# Fitting a minibinder to a helical face of a GntR-type protein

The binder covers a helical surface on an HTH gntR-type domain-containing protein from Pseudonocardia. Two leucines lie on this surface, surrounded by arginines, aspartates and glutamates.

Target sequence: MTVELDVRSLVDAVTRALRERILRGEIVPGTPVTEKSVSDEFAVARPTAKAAVERLVFDGLLRRQANKTARVPVLTLAEVGDVYFSRTLLELGAIEVVAARGEVPDDARLALERFDLAFGRGDVSAVVEADVEFHQALVDAAGSARLSRMYASLMAEFHLCVARVQVLGRLDRSTLAAEHAAVLAAVEAADPALASTELEAHITGARDRILAVYAADS

Starting minibinder, 87 residues: DAFREFLREFRELLRDYLAGFNDDLLEQLESIRDPAEILELLWMMHKDGARIDEELRERLIELVREYFEESGDDMRQRLAVKLLERI

Modelled complex:
Amino acid sequence: MTVELDVRSLVDAVTRALRERILRGEIVPGTPVTEKSVSDEFAVARPTAKAAVERLVFDGLLRRQANKTARVPVLTLAEVGDVYFSRTLLELGAIEVVAARGEVPDDARLALERFDLAFGRGDVSAVVEADVEFHQALVDAAGSARLSRMYASLMAEFHLCVARVQVLGRLDRSTLAAEHAAVLAAVEAADPALASTELEAHITGARDRILAVYAADS
Amino acid sequence: DAFREFLREFRELLRDYLAGFNDDLLEQLESIRDPAEILELLWMMHKDGARIDEELRERLIELVREYFEESGDDMRQRLAVKLLERI
């Protein structure tokens, strides 16, 4: 076995732990996340903490203001709308390629199984995670590593949009299940036009619900 | 009933591995109550970077195929096998 310097592994572990806390709402929007606080909490060296914070800033899960403190973003109504607009462009582009092949990605099916389990338990965080994975799996199936990386960055911001919102009690499980199933059925039928229509309707409905919640909060 | 027999063997195969890998996943294994939670555990193992040896993988795949085939759940069978091939 080769023993390597695992600073990168340690940065990855700290980054993942912080990401999970941000996305679960355990670090509330607006909260500063400093090198010192990360170094102290995780008992890691300051360069490791700095690298983790910088990765989260690059991924959009932390936002650095002009005077340099990284914070969990507080998204505006306009920014939430823009996240959904960008989702639509990327996901519809990917679904046309994927549906033309007529093969439903296994990772999308797995995500829906996990979605249903999480929904039945009332686990909002897991429902959101599974939904993110469903959409990511559809985009990944288009077969472009660059598209997958771009989309993953966007979905980190999407995850932030829903982390503020307790949407489980407002969601109709049978409606969402039907929407997901309709998208996959169109993919299996090799019908890109239908897949695009069903996916766009699904994303638009989700957008309208979350914008209504954000508008009420303001 | 058939699920309880499957689960007993499934736990027997994975208990020692998870005890050495991740205590939270070991607890998750012991708390499984229905077939959908098998997929959740395997996915969490994959996400957390679990690596099982070929002998254990083959035994788990055989066990999963037998149970889900008998229960008529071809979808879960295929997904579980795919996850086992990744870890």

Nothing here is measured: every structure and outcome comes from a model's prediction.

At the start, the binder's third helix reaches target Leu110, Arg114, Leu117, Arg121, Glu129 and Glu133. Its fifth helix lies along target Asp106, Asp107, Arg109, Leu110 and Glu113. Each candidate is made by changing the best design so far and is compared with it.

## 1. I38V

What happens when binder Ile38, in the third helix, loses a carbon to become valine?

Result: The candidate scores about level with the starting design, which stays. Neither side chain keeps in contact with the target, which probably explains why the trim matters so little.

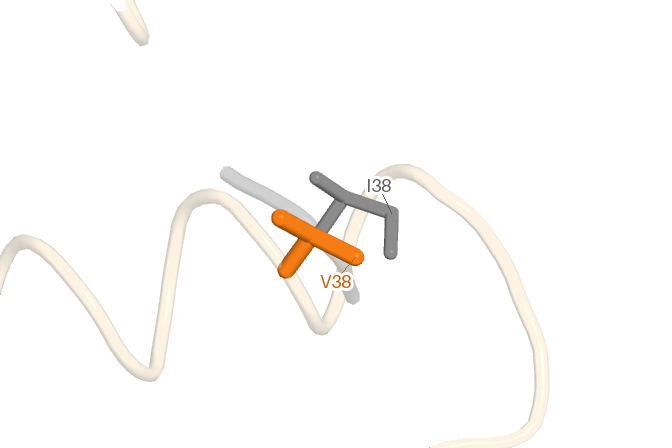
I38V, with no target residue near enough to draw; close-ups show old side chains in gray, new ones in orange and target residues in blue. These views use one predicted model apiece and draw its polar contacts as dashes; the text counts only contacts that most of the models share.

## 2. L39V and L79Q

How does the design fare with valine at binder position 39 and glutamine at 79?

Result: It is far less likely to bind, by the model, and both changes are dropped. Both leucines rested against target Leu110, with Leu79 also touching Asp106 and Arg109. The candidate has no reliable placement on the target. Shortening one leucine and making the other polar may weaken the hydrophobic cover over Leu110, though either change could be responsible.

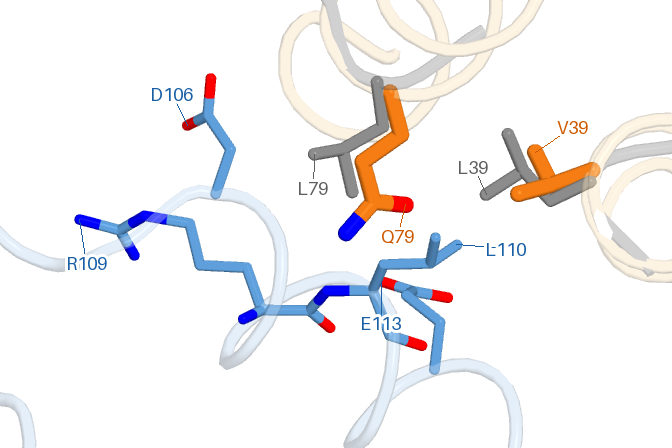
L39V and L79Q, with target Asp106, Arg109, Leu110 and Glu113.

## 3. A36I and L83F

What do two larger hydrophobic side chains do, one on each contacting helix?

Result: The candidate underperforms badly in silico and is discarded. Binder Ala36 only grazed target Leu117, while Leu83 sat against target Leu110. Branched isoleucine or a phenylalanine ring may crowd these spots, but the model finds no convincing complex in which to check.

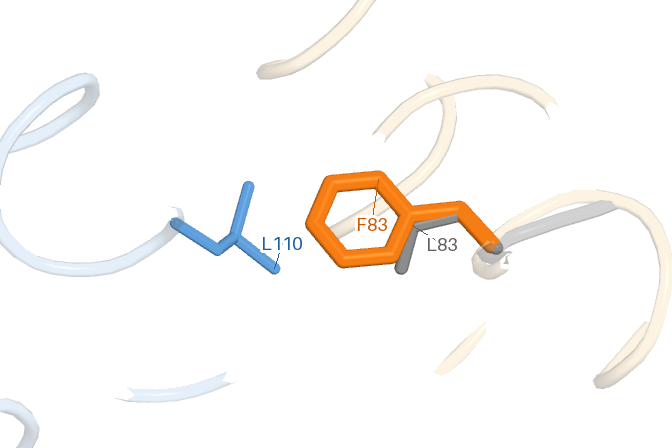
L83F beside target Leu110.

## 4. M44H

What follows when histidine replaces Met44 in the binder's third helix?

Result: This candidate scores below the starting design and is not kept. Met44 had no lasting target contact, and the histidine version cannot be placed with confidence. The contacts do not explain the loss.

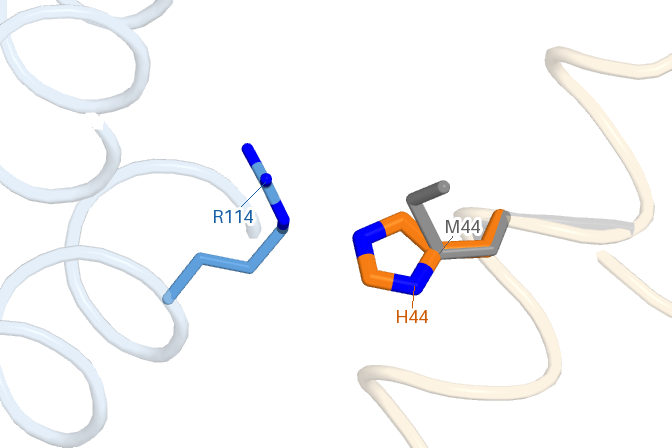
M44H beside target Arg114.

## 5. E40M and K47M

What if methionines replace two charged residues of the binder's third helix?

Result: By the model, binding becomes much less likely, so the starting design stays. Binder Glu40 lay against target Leu117, and Lys47 formed a salt bridge with target Glu129. Methionine offers similar reach without charge. The candidate's position is uncertain, but the lost bridge, or the lost acid near the target's arginines, could account for the drop.

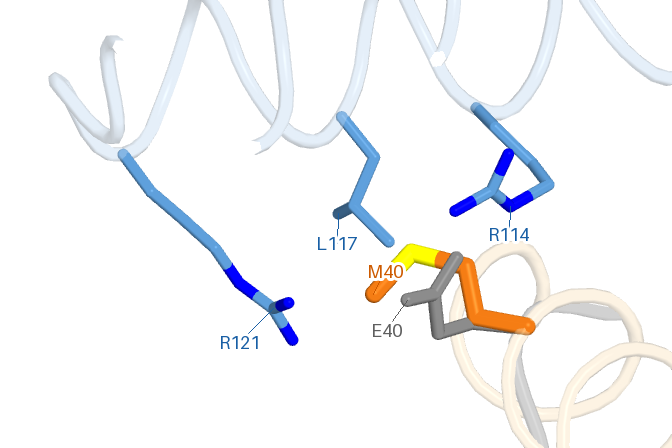
E40M, with target Arg114, Leu117 and Arg121.

## 6. D34Q and E40D

What comes of glutamine at binder loop position 34 and a shorter acid at 40?

Result: The candidate outperforms the starting design in silico and becomes the best design so far. Asp40 keeps Glu40's contact with target Leu117 and adds a salt bridge to target Arg114. Gln34 brushes Leu117, whereas Asp34 had no stable contact. Elsewhere, binder Asp48 gains a bridge to target Arg16, and binder Glu37 loses its bridge to target Arg121. The shorter acid may present its charge better to Arg114, but the two changes share the credit.

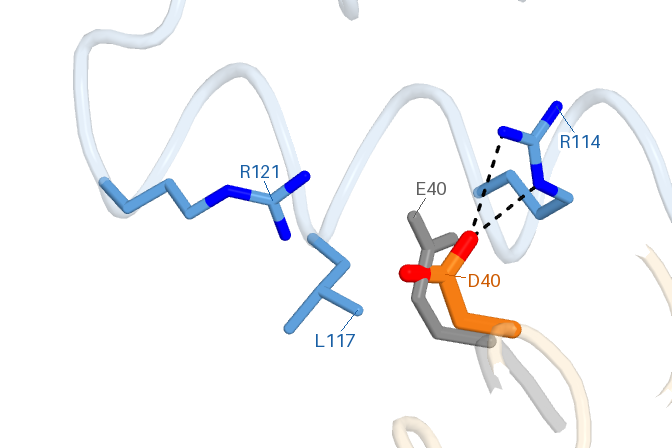
E40D, with target Arg114, Leu117 and Arg121.

## 7. W43H and M44H

How do neighbouring histidines at binder positions 43 and 44 compare with tryptophan and methionine?

Result: They score above the best design so far, and both are carried forward. Trp43 lay against target Leu110, Arg114 and Glu133, with a hydrogen bond to Glu133. His43 gives up Leu110 but hydrogen-bonds to both Arg114 and Glu133. His44 also hydrogen-bonds to Arg114, which Met44 had come to touch lightly. The bridge from binder Glu37 to target Arg121 returns, and that from Asp48 to target Arg16 disappears.

Histidine can donate and accept hydrogen bonds, which suits a patch of mixed charge. Since M44H alone lost ground in candidate 4, its effect seems to depend on context, perhaps on His43 or Asp40.

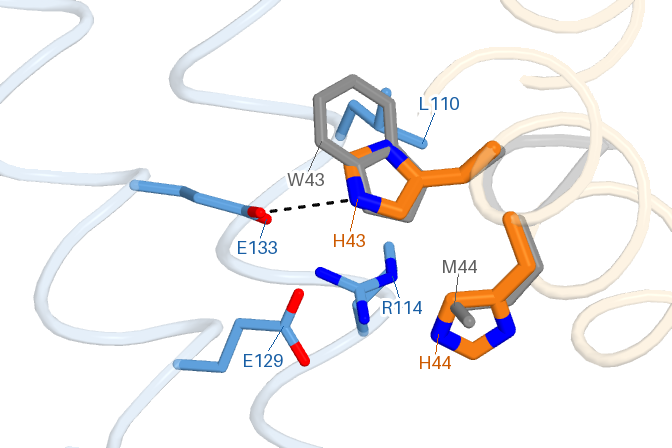
W43H and M44H, with target Leu110, Arg114, Glu129 and Glu133.

## 8. E37W and H44Y

What is the effect of large aromatic rings at binder positions 37 and 44?

Result: The candidate falls far below the best design so far in score and is set aside. Glu37 touched target Leu117 and formed a salt bridge with Arg121, while His44 hydrogen-bonded to target Arg114. No trustworthy arrangement emerges. Tryptophan cannot make the bridge, and tyrosine may be too long to reproduce the hydrogen bond.

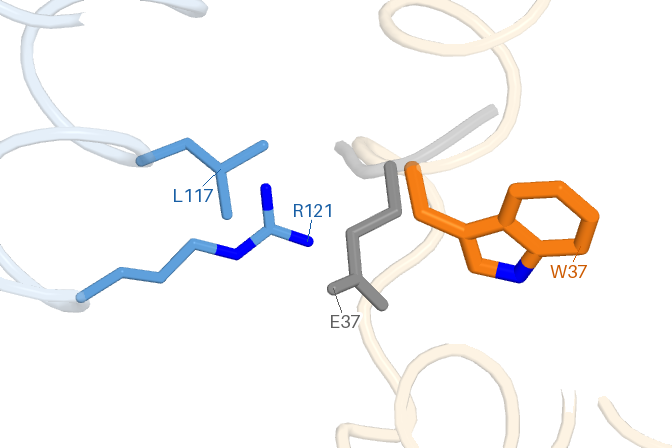
E37W, with target Leu117 and Arg121.

## 9. M75Q

What happens when Met75, in the binder's fifth helix, becomes glutamine?

Result: The design is more likely to bind, by the model, and Gln75 is kept. Methionine rested against target Arg109 and Glu113. Glutamine, of similar length, stays against Arg109 and hydrogen-bonds to Glu113. This single change earns the gain, probably because an amide suits charged neighbours better. It comes even though binder Asp48 now sits near the like-charged target Glu20.

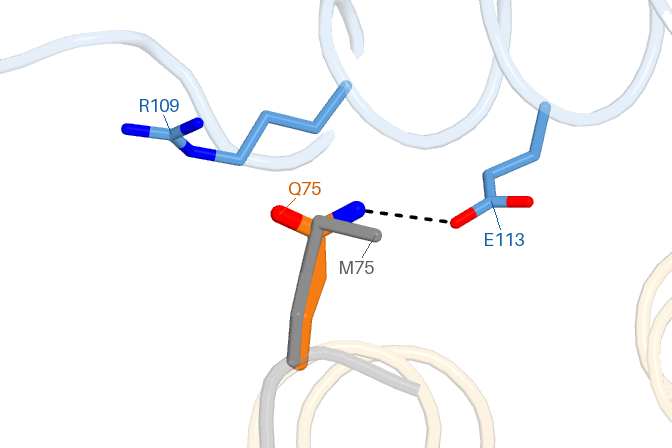
M75Q, with target Arg109 and Glu113.

## 10. R59E and D74P

How does the binder respond to a charge reversal in its fourth helix and a proline in its fifth?

Result: It underperforms by a wide margin in silico, and neither change is kept. Neither Arg59 nor Asp74 held a target contact, and the candidate has no dependable placement, so contacts give no explanation. Proline or the reversed charge might disturb the binder's own structure.

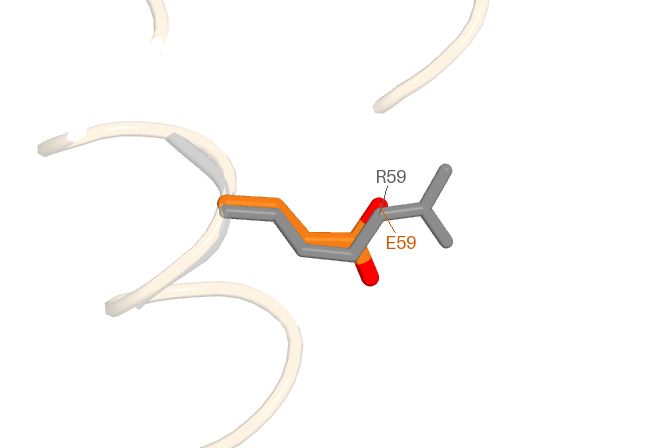
R59E, with no target residue near enough to draw.

## 11. L56F and Q77E

What about phenylalanine at 56, in the binder's fourth helix, and glutamate at 77, in its fifth?

Result: The candidate is about as likely to bind, by the model, so the best design so far stands. Neither position engages the target before or after. Binder Gln75 gains a hydrogen bond to target Arg109, Asp48 moves clear of target Glu20, and Arg78 stops packing against target Asp106, with no clear net effect.

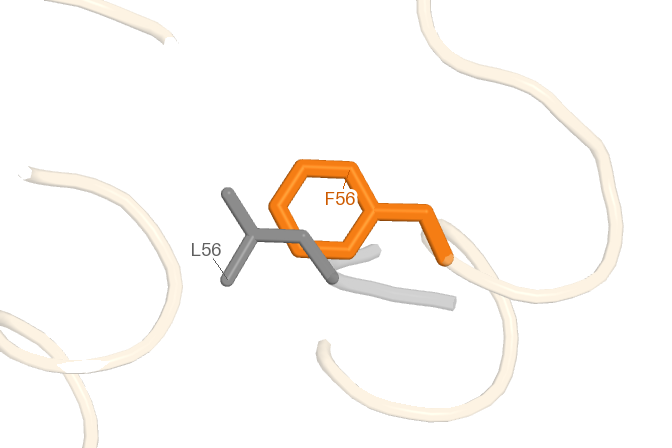
L56F, with no target residue near enough to draw.

## 12. Q34I and R86K

What follows from isoleucine at binder loop position 34 and lysine at 86, in the fifth helix?

Result: This pair scores far below the best design so far and is dropped. Gln34 only skimmed target Leu117, while Arg86 formed a salt bridge with target Asp107. Lysine keeps the charge but lacks arginine's reach and forked tip. That may matter, as may a branched residue in the loop; the model cannot place the candidate reliably.

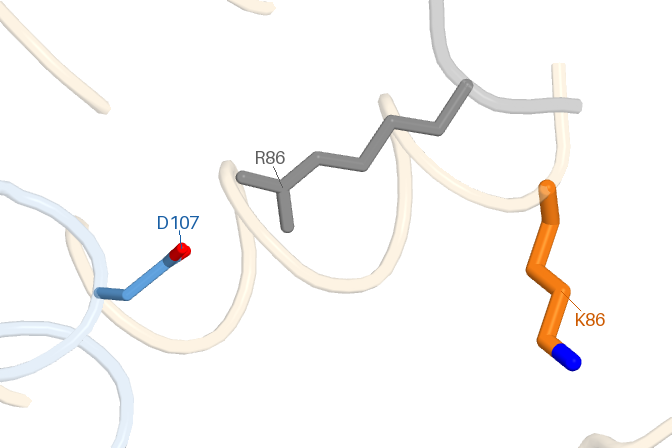
R86K beside target Asp107.

## 13. D40N and R78L

What if binder Asp40 and Arg78 both become neutral?

Result: Predicted binding is far less likely, and both changes are discarded. By now Asp40 bridges target Arg114 and Arg121 while touching Leu117. Arg78 bridges target Asp106, although it lies near the like-charged Arg109. The candidate has no settled position, but the lost salt bridges plausibly outweigh any relief from that repulsion.

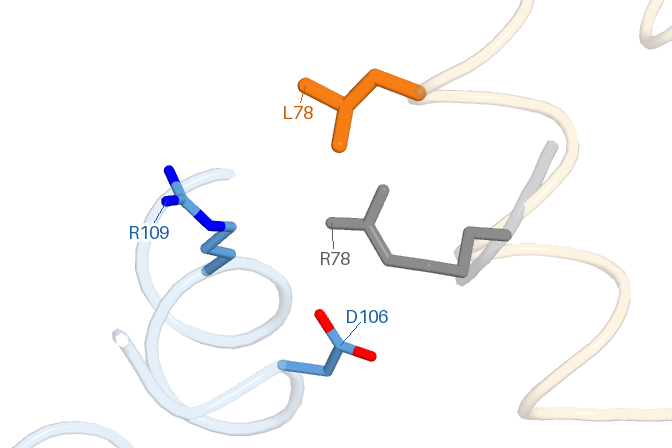
R78L, with target Asp106 and Arg109.

## 14. D24E and S71V

How do a longer acid in the binder's second helix and a valine in its fourth affect the design?

Result: The two designs perform about equally in silico, and the earlier one stays. Old and new side chains alike have no steady hold on the target. Binder Arg78 loses its packing against target Asp106, at little apparent cost.

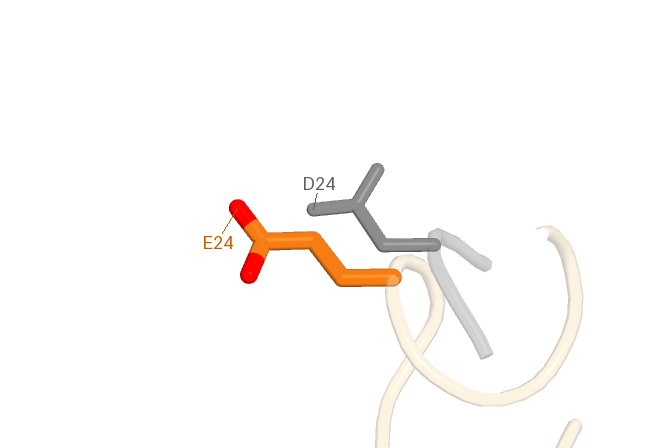
D24E, with no target residue near enough to draw.

## 15. K82R and L83I

What do two conservative changes in the binder's fifth helix bring?

Result: The candidate scores far below the best design so far and is not kept. Lys82 lay against target Asp106 and formed a salt bridge with it, while Leu83 touched target Leu110. Charge and hydrophobicity are preserved, so shape may be the issue, though there is no credible complex to inspect. Both replacements for Leu83 appear in large losses, each alongside another change.

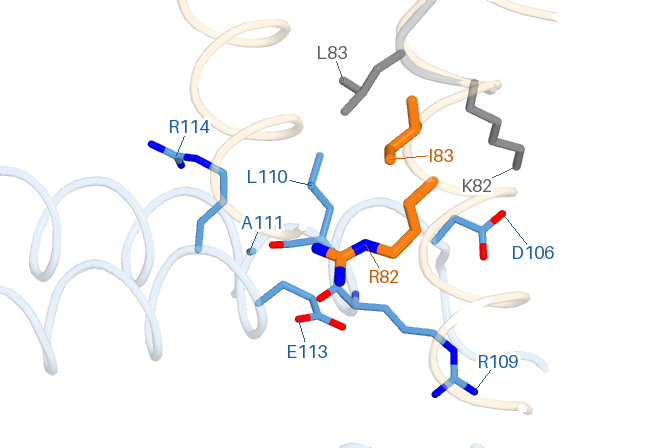
K82R and L83I, with target residues including Asp106, Arg109 and Leu110.

## What this target wants from a binder

The best design overall is candidate 9, carrying D34Q, E40D, W43H, M44H and M75Q. It scores far above the starting design, and its interface is predicted with confidence.

Final sequence: DAFREFLREFRELLRDYLAGFNDDLLEQLESIRQPAEILDLLHHMHKDGARIDEELRERLIELVREYFEESGDDQRQRLAVKLLERI

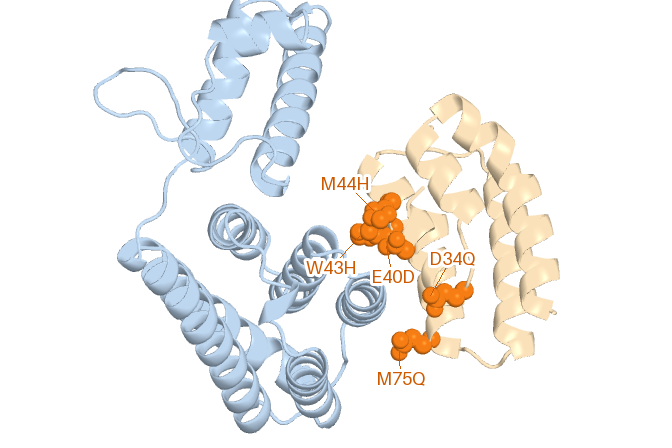
The final complex, with the target pale blue, the binder pale orange and side chains that differ from the start as orange spheres.

The predictions favor a small hydrophobic centre, with binder Leu39, Leu79 and Leu83 around target Leu110, bordered by matched charges. On the third helix, acidic Glu37 meets target Arg121, Asp40 meets Arg114 and Arg121, and both touch Leu117. Basic Lys47 pairs with target Glu129 and Glu133. On the fifth helix, Arg76 pairs with target Glu113, Arg78 and Lys82 with Asp106, and Arg86 with Asp107.

Where the target's opposite charges lie together, the model favors hydrogen-bonding side chains: binder His43 and His44 together by target Arg114, with His43 also reaching Glu133, and Gln75 by target Arg109 and Glu113.

The predictions argue against neutralizing salt-bridging residues, reshaping the three leucines or adding bulk at the interface, although these warnings rest on paired changes. Even conservative changes at contact positions can be costly, while those away from the target bring no predicted gain and are not always harmless.